# Designing a minibinder against a YjjG family nucleotidase

The target is a noncanonical pyrimidine nucleotidase of the YjjG family, from Flavobacteriales. The site is a mostly helical patch with a short loop, and its surface mixes hydrophobic, polar and charged side chains.

Target sequence: MKLNGIKHIFWDLDHTLWDFDSNSRDVLKDLFVSFELKDKLNSNADVFIAAYKRINEQCWALYRTGQMEKEELRSVRFSLTFQELGFEDKSLANQLGMAYIEECPKRTKLMPGAIEVLNYLEKKYHQHIITNGFKEVQGTKQKCSGLADYFNVVVCSEEVGKKKPHPSVFEYALEKSGAKPKESVMIGDNLEVDAIGAQNIGITGIWYNPEGEKCSHRVKEIRNLLDLMSIL

The starting design, an 80-residue minibinder: DFLKFLKKVKDGSFFDLFKKAISKSSKSDEKKKKKRKRLLILYLFRKFKKVSPDEIIELVDYLFDNGVGSFDSYIERKKQ

A model of the two together, with the target as the first chain:
């Protein structure tokens, strides 16, 4: 059954539309080679990337909760990855972090069905972005991947001073877009941050769950972005 | 897995780490308190790689705010 009265769609970007895992892996493989990390770490790219992915998730959790700052996050995740692999070099970790932030937003891979569903929805809805991602990379990321022209309002949590799921972020997005909560949907891959966070202020949450993770909450769920064509 | 994590922390040497970190933070400024909290979180991340980072942070925040004696109350809340 399709949702009634919706006029505005708010999208999470990373892991929802922009294929962060694939794009990040590709950059890390390239940097592993160009920074000659095989010999320095006495390890291979797959081991390095697996450790980085786990540690990056941990660092973003610290950042979201105010326990790590943005500039610290950029290098600390690489320092911690080095330490996990038995290596120590803060200068190299900082250089790697700077190269990563420069290169990663230029990658272009999208989640399956992203362009198709965006084209379908733009015929009926105003579409917007709400991201906890770094403000300075949003333009490059969206332009290089072909997403930029779909969105009227792009909200970065930094502009608000709070991160999703804090209600201020969603309220700011509603104000900037002229949207009402009951006429709005929030779509994202993080159940607590995106879907539940939005529902706490009256926005309908839709959880993008391609991996089929179990959930104890009552929330609308999709496994494929194209499922939205049946809902919206 | 989170309940298994809570049992390991309660019954093991990890609980002593909480006691030490929280006891020291009650006697020092906010900057040193944040640093000790961060170090404990990072240590737990390394020891409990399969536990959600958000759940680890939630436990540490709760105990830093409410004291180590609140651990049993925290466990009962999570069982509900």
């Amino acid at each position: 059954m399709k949702l009634n009265g919706i006029k505005h769609i708010f999208w999470d970007l990373d892991h929802t539309l922009w294929d962060f895992d694939s794009n990040s892996r590709d950059v890390l493989k390239d940097l592993f080679v160009s920074f000659e990390l095989k010999d320095k770490l006495n390890s291979n790219a797959d081991v390095f990337i697996a450790a980085y992915k786990r540690i990056n998730e941990q660092c973003w959790a610290l950042y979201r909760t105010g326990q790590m700052e943005k500039e610290e996050l950029r290098s600390v995740r690489f320092s911690l990855t080095f330490q996990e692999l038995g290596f120590e070099d803060k200068s190299l970790a900082n250089q790697l972090g700077m190269a990563y932030i420069e290169e990663c937003p230029k990658r272009t891979k999208l989640m399956p069905g992203a362009i198709e569903v965006l084209n379908y929805l733009e015929k009926k809805y105003h579409q917007h972005i709400i991201t906890n991602g770094f403000k300075e990379v949003q333009g490059t990321k969206q332009k290089c991947s072909g997403l930029a022209d779909y969105f009227n309002v792009v909200v970065c949590s930094e502009e608000v001073g709070k991160k999703k799921p804090h209600p201020s972020v969603f309220e700011y997005a509603l104000e900037k877009s002229g949207a009402k909560p009951k006429e709005s949907v929030m779509i994202g891959d993080n159940l607590e941050v995106d879907a539940i966070g939005a529902q706490n202020i009256g926005i309908t949450g839709i959880w993008y769950n391609p991996e089929g993770e179990k959930c104890s909450h009552r929330v609308k769920e999709i496994r494929n972005l194209l499922d939205l064509m049946s809902i919206l | 897995d989170f309940l298994k994590f809570l049992k390991k922390v309660k019954d093991g040497s990890f609980f002593d780490l909480f006691k030490k970190a929280i006891s020291k933070s009650s006697k020092s400024d906010e900057k040193k308190k944040k640093k000790r909290k961060r170090l404990l979180i990072l240590y737990l991340f390394r020891k409990f790689k399969k536990v959600s980072p958000d759940e680890i942070i939630e436990l540490v925040d709760y105990l830093f705010d409410n004291g180590v004696g609140s651990f049993d109350s925290y466990i009962e809340r999570k069982k509900q």

Structures and outcomes here are all computed: a model's score for the predicted interface judges each design, with no assay behind it.

At the start, the binder's third helix lays Ile41 and Phe45 against target Leu62, while binder Arg38 forms a salt bridge with target Glu72 and a hydrogen bond to the backbone of target Gln67. Lys49, in the binder's next loop, pairs with target Glu84. The fourth helix brings Pro53, Asp54, Ile57 and Asp61 to the target stretch from Glu57 to Gln67.

Each round applies a few replacements to the current lead, initially the starting design, and is compared with it. Replacements always refer to binder residues.

1. Asp29 to Ser and Tyr74 to Phe leave the score about level. Position 29 lies in a loop and position 74 in the fifth helix, and neither holds a lasting contact with the target before or after. Losing a charge and a hydroxyl there seems to matter little, and the starting design stays.

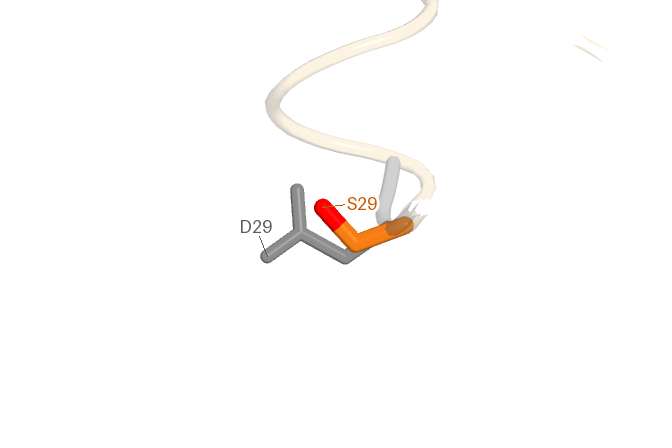
Asp29 to Ser, with no target residue near enough to draw; close-ups show old side chains in gray, new ones in orange and target residues in blue. Here and below, any dashes link polar atoms that lie close in one sampled model; the text follows the consensus of the predictions, so the two can differ.

2. With Lys32 to Glu, Arg38 to Leu and Phe45 to Met, all in the third helix, the design is predicted to bind worse. Leu38 gives up arginine's polar links to target Gln67 and Glu72 and leans on target Leu62, while binder Lys34 gains a salt bridge with target Glu69. Met45 keeps the phenylalanine's partners, and position 32 stays off the interface. The loss cannot be assigned to one replacement, and none is kept.

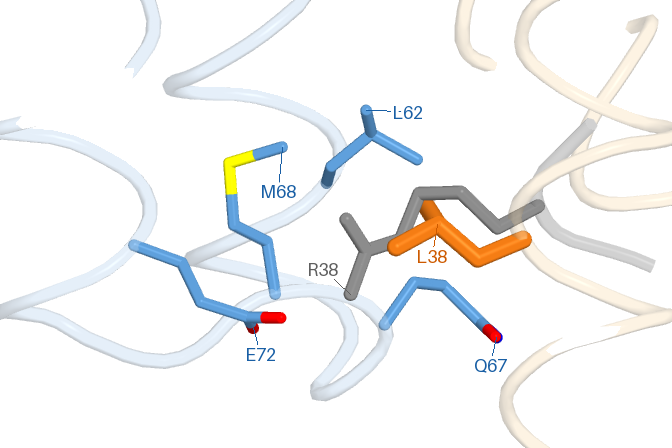
Arg38 to Leu, with target Leu62, Gln67, Met68 and Glu72.

3. Lys37 to Arg, Phe45 to Ile and Pro53 to Ala make the design far inferior by the score. The model cannot place it reliably, so there are no new contacts to read. In the current lead, Lys37 only grazes target Gln67, Phe45 covers target Gln58 and Leu62, and Pro53 meets target Glu57 and Gln58. Altering two rings that rest on the same target helix may spoil the fit, and the set is dropped.

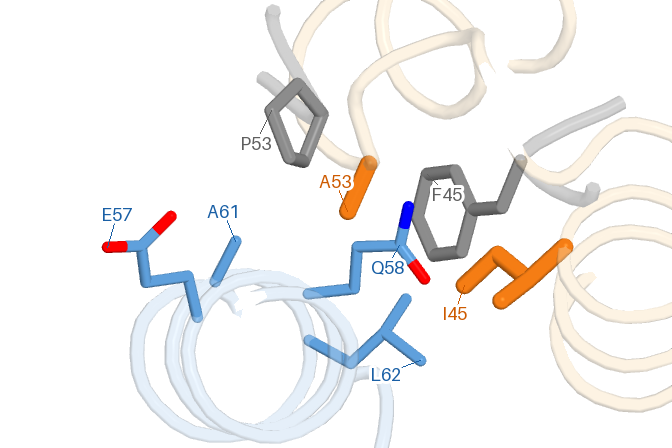
Phe45 to Ile and Pro53 to Ala, with target Glu57, Gln58, Ala61 and Leu62.

4. Arg36 to Ile, Ile41 to Met and Phe45 to Met make no clear difference in silico. The longer Met41 reaches target Gln67 as well as Leu62, Met45 keeps target Gln58 and Leu62, and position 36 has no partner. Binder Leu42 settles against target Leu62, but binder Pro53 loses target Gln58. Flexible, hydrophobic methionine appears acceptable at both interface positions, though the current lead stands.

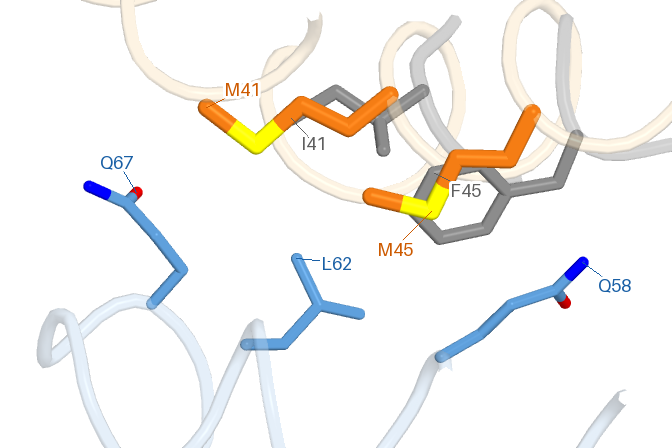
Phe45 to Met and Ile41 to Met, with target Gln58, Leu62 and Gln67.

5. Ser26 to Arg, Arg38 to Leu and Ile41 to Met are together predicted to strengthen binding. Leu38 trades arginine's polar links for contact with target Leu62 and Met68, and Met41 spans target Leu62 and Gln67. Binder Lys34 now lies along target Gln67 and pairs with Glu69, while position 26, in the second helix, stays clear of the target. A broader hydrophobic patch is a plausible reason, but Leu38 and Met41 have each appeared without a gain, so the credit belongs to the combination. This becomes the current lead.

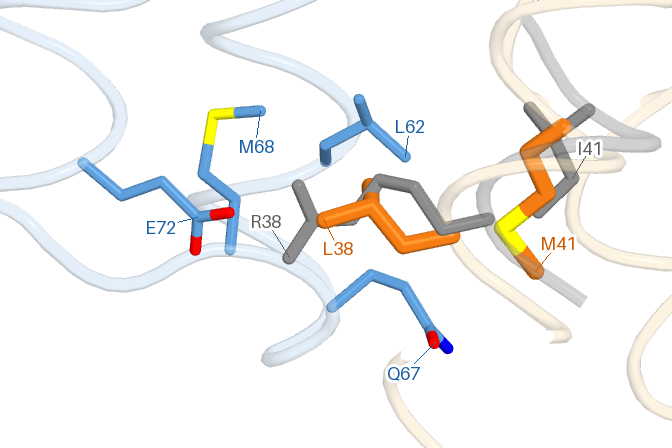
Arg38 to Leu and Ile41 to Met, with target Leu62, Gln67, Met68 and Glu72.

6. The design carrying Ser13 to Lys, Met41 to His and Ser52 to Asp underperforms in silico. His41 meets the same target residues as methionine, Leu62 and Gln67, and positions 13 and 52 have no steady partners. A rigid, polar ring may suit the leucine less well, although the contacts alone do not explain the decline. Nothing carries forward.

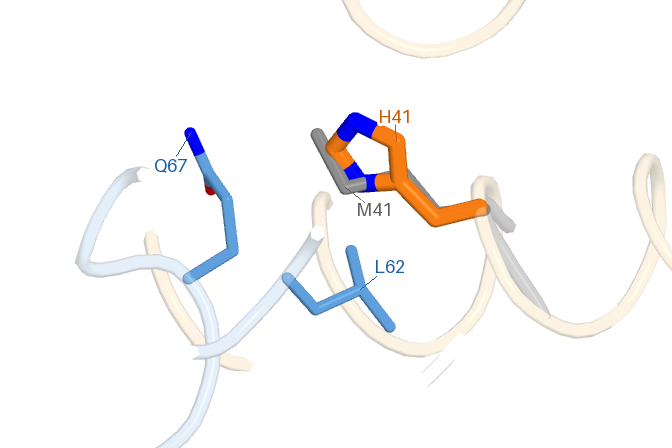
Met41 to His, with target Leu62 and Gln67.

7. Ile22 to Val and Asp54 to Tyr produce a design about as likely to bind as the current lead, by the model. In the fourth helix, Tyr54 exchanges a salt bridge with target Arg64 for a hydrogen bond to it, and lays its ring against target Ala61 and Thr65. Binder Pro53 also reaches target Ala61, while position 22 remains outside the interface. The added packing may only offset the lost charge pair or the smaller valine, and neither replacement is adopted.

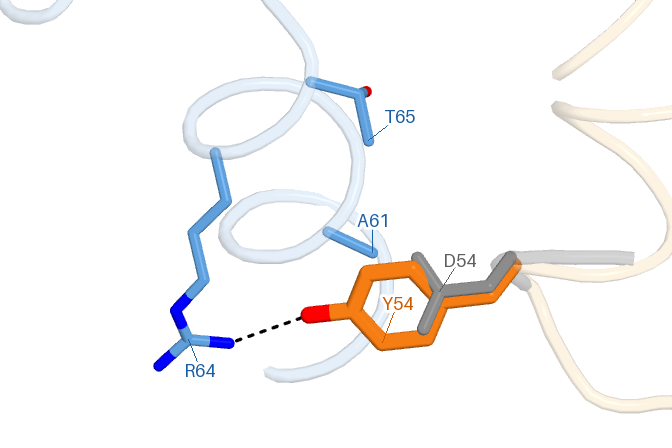
Asp54 to Tyr, with target Ala61, Arg64 and Thr65.

8. After Met41 to Lys and Phe45 to Met, the design is predicted to bind much worse. No dependable bound arrangement emerges. Both positions cover target Leu62 in the current lead, and Met45 was tolerated in round 4, so suspicion falls on Lys41. Placing a charge against a leucine is likely to be costly, and the pair is discarded.

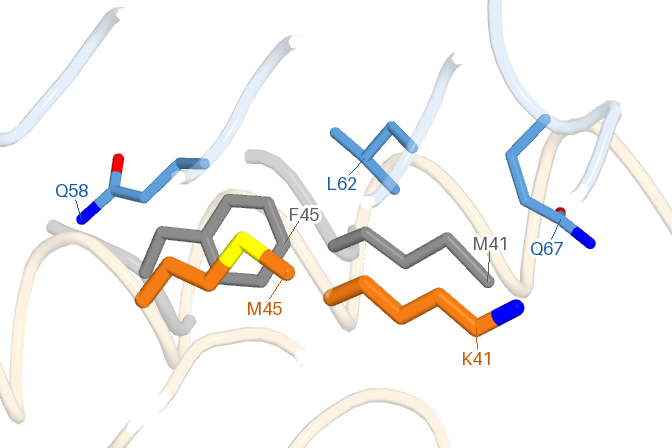
Phe45 to Met and Met41 to Lys, with target Gln58, Leu62 and Gln67.

9. Leu38 to Met, Leu42 to Arg and Lys49 to Arg are predicted to weaken binding. Met38 retains target Leu62 and Met68. Like the lysine, Arg49 pairs with target Glu84 while lying against the similarly charged target Arg54. The clearest change is at position 42, where a leucine that brushed target Leu62 and Leu80 becomes an arginine bridging to target Glu72. That salt bridge may not repay bringing charge to the edge of a hydrophobic patch, and the current lead is unchanged.

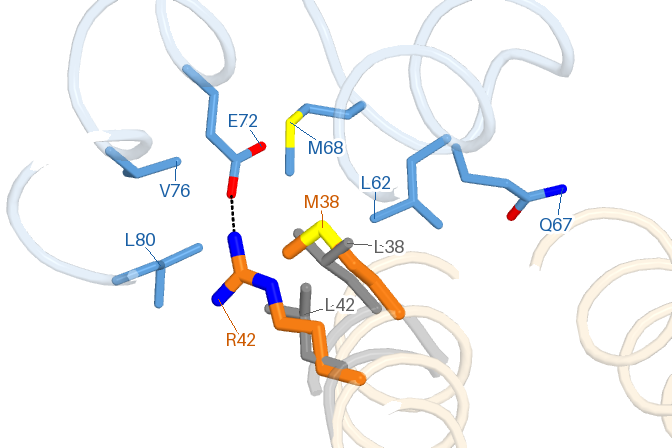
Leu38 to Met and Leu42 to Arg, with target Leu62, Gln67, Met68, Glu72, Val76 and Leu80.

10. Phe14 to Tyr and Asp54 to Tyr yield a design that is superior by the score. Tyr54 again replaces the salt bridge with a hydrogen bond to target Arg64 and covers target Ala61 and Thr65, while binder Asp61 loses its hydrogen bond to target Gln67. Position 14, in the second helix, has no lasting target contact. Since Tyr54 brought no gain alongside Val22, its companion replacement may matter, perhaps through the binder's own fold. Both tyrosines join the current lead.

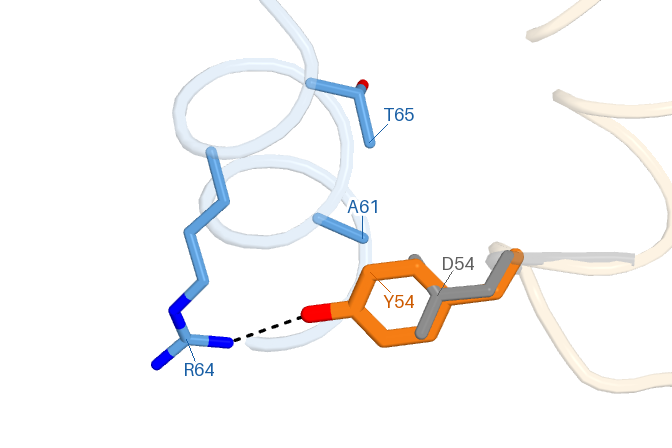
Asp54 to Tyr, with target Ala61, Arg64 and Thr65.

11. With Phe2 to Thr, Ser13 to Lys and Phe18 to Ile, the design outperforms the current lead in silico. These positions lie in the first two helices, and none engages the target before or after, so contacts offer no explanation. Removing two bulky rings could change how the binder's helices fit together, but that is conjecture. All three are kept.

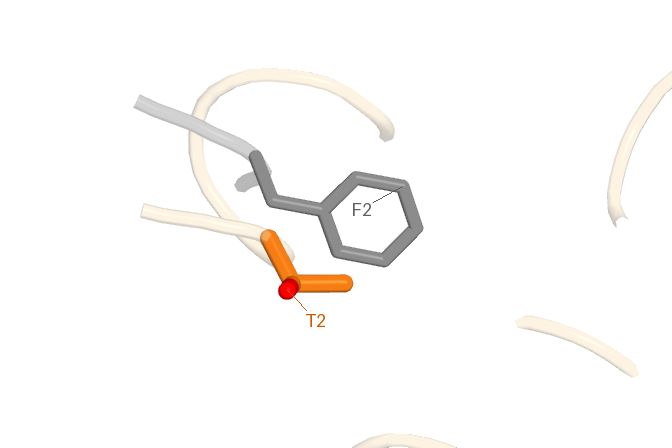
Phe2 to Thr, with no target residue close enough to be drawn.

12. Asp1 to Ser, Phe45 to Met and Arg77 to Met leave predicted binding essentially unchanged. Positions 1 and 77, near the ends of the chain, have no target partners. Met45 takes over the ring's contacts with target Gln58 and Leu62, and binder Leu42 again closes on target Leu62. Position 45 evidently need not be aromatic, but the current lead stays.

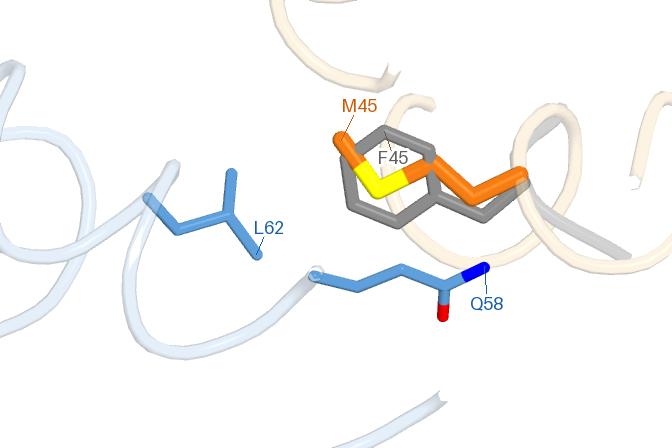
Phe45 to Met, with target Gln58 and Leu62.

13. Leu38 to Ser and Ile57 to Phe make the design far less likely to bind, by the model. Its position on the target becomes uncertain. In the current lead, Leu38 covers target Leu62 and Met68, and Ile57 nestles among target Ala61, Leu62, Thr65 and Gln67. Serine would remove hydrophobic cover and phenylalanine could crowd a snug space. Either might be responsible, and both are dropped.

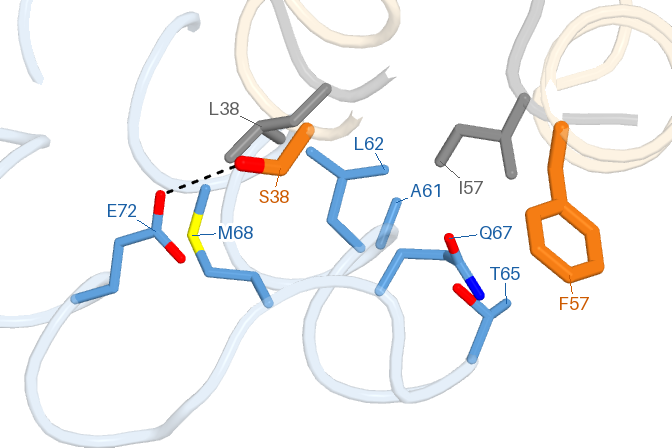
Ile57 to Phe and Leu38 to Ser, with target Ala61, Leu62, Thr65, Gln67, Met68 and Glu72.

14. The set of Lys37 to Glu, Ile57 to Leu and Asp61 to Gly underperforms by a wide margin in silico. Again the model finds no trustworthy placement. Binder Lys37 and Asp61 only skim target Gln67 in the current lead, whereas Ile57 is central. Leucine's different branching may fit poorly, though glycine could also loosen the fourth helix and the charge reversal could contribute. The set goes no further.

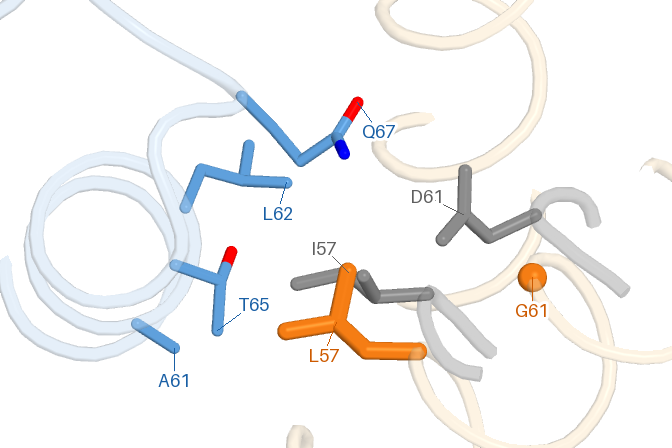
Ile57 to Leu and Asp61 to Gly, with target Ala61, Leu62, Thr65 and Gln67.

15. Leu42 to Ile, Tyr54 to Arg and Asp61 to Ser give a design that is inferior by the score. The binder's new Arg54 loses tyrosine's hold on target Ala61, Arg64 and Thr65 and makes only glancing contact with target Glu192. A positive charge is probably unwelcome near target Arg64. Ile42 gains firmer contact with target Leu80, but binder Leu38 loses target Met68, and Ser61 remains marginal. The current lead is retained.

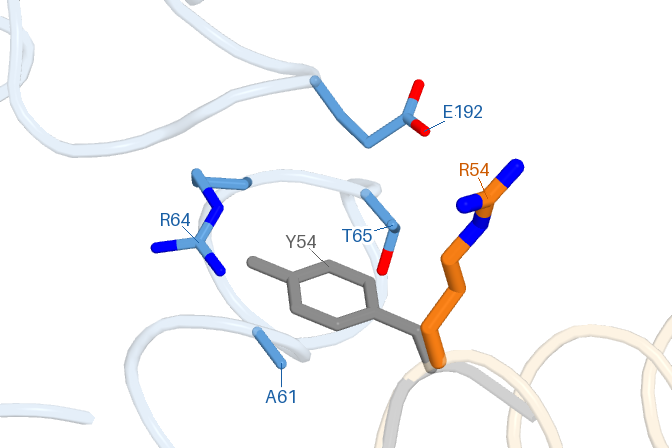
Tyr54 to Arg, with target Ala61, Arg64, Thr65 and Glu192.

16. Lys33 to Arg, Arg36 to Ile and Phe45 to Met score on a par with the current lead. Positions 33 and 36 of the third helix stay out of the interface, and Met45 preserves the contacts with target Gln58 and Leu62. Binder Leu42 meets target Leu62 and binder Asp61 regains its hydrogen bond to target Gln67. Extra contacts need not raise the score, and these replacements are not taken up.

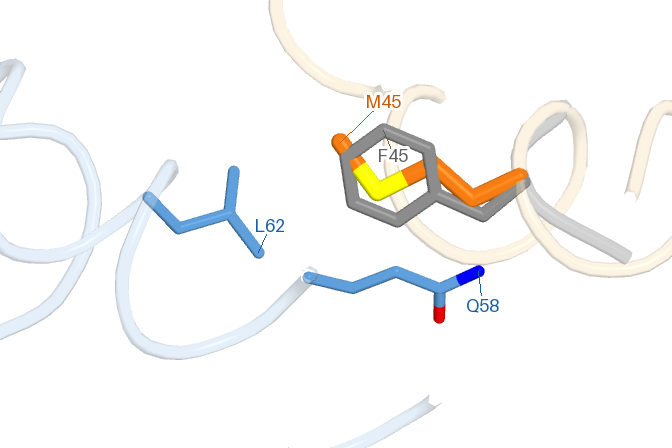
Phe45 to Met, with target Gln58 and Leu62.

17. Lys37 to Arg, Met41 to Glu and Ile57 to Leu are predicted to weaken binding sharply. Glu41 hardly reaches target Leu62 and Gln67, Leu57 keeps target Ala61 and Leu62 but loses Thr65 and Gln67, and Arg37 stays peripheral. The binder also loses its links from Lys34 to target Glu69, Leu38 to target Met68 and Tyr54 to target Thr65. New contacts from binder Pro53 to target Glu57 and Tyr54 to target Arg64 do not compensate. The binder seems to loosen its grip around the target's loop, and the set is rejected.

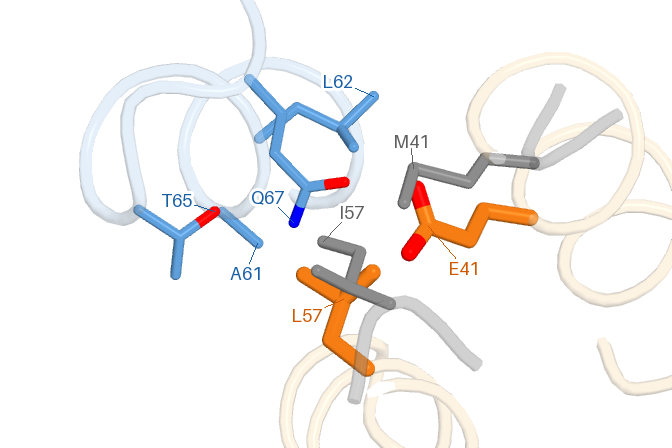
Ile57 to Leu and Met41 to Glu, with target Ala61, Leu62, Thr65 and Gln67.

The best design overall comes from round 11 and combines the replacements of rounds 5, 10 and 11. It is far superior to the start by the score, and the model is confident in its interface.

Final sequence: DTLKFLKKVKDGKYFDLIKKAISKSRKSDEKKKKKRKLLLMLYLFRKFKKVSPYEIIELVDYLFDNGVGSFDSYIERKKQ

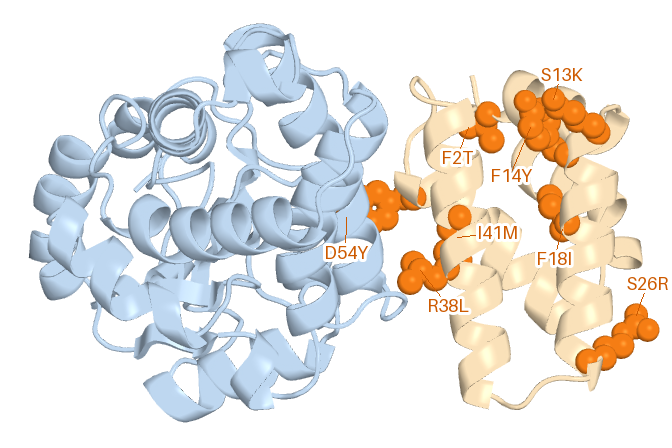
The whole final complex, with the target in pale blue, the binder in pale orange and side chains that differ from the start as orange spheres.

What does this target want from a binder? The predictions favor hydrophobic cover around target Leu62, supplied by binder positions 38, 41, 45 and 57. Leucine at 38 extends that cover to target Met68, methionine at 41 reaches target Gln67, and either phenylalanine or methionine serves at 45. Isoleucine is the choice at 57, since every design that changed it fell far behind, though always with other replacements present.

Around that center, the favored design has Pro53 against target Gln58 and Ala61, and Tyr54 offering a ring to target Ala61 and Thr65 and a hydrogen bond to target Arg64. Binder Lys34 and Lys49 form salt bridges at the edges, with target Glu69 and Glu84.

The predictions argue against histidine and especially charged residues at 41, serine at 38, and arginine at 42 or 54. Changes to binder Lys37 also appear only in designs that scored far lower. All of these warnings rest on grouped replacements, but the pattern favors a close-fitting hydrophobic center with charges kept to the rim.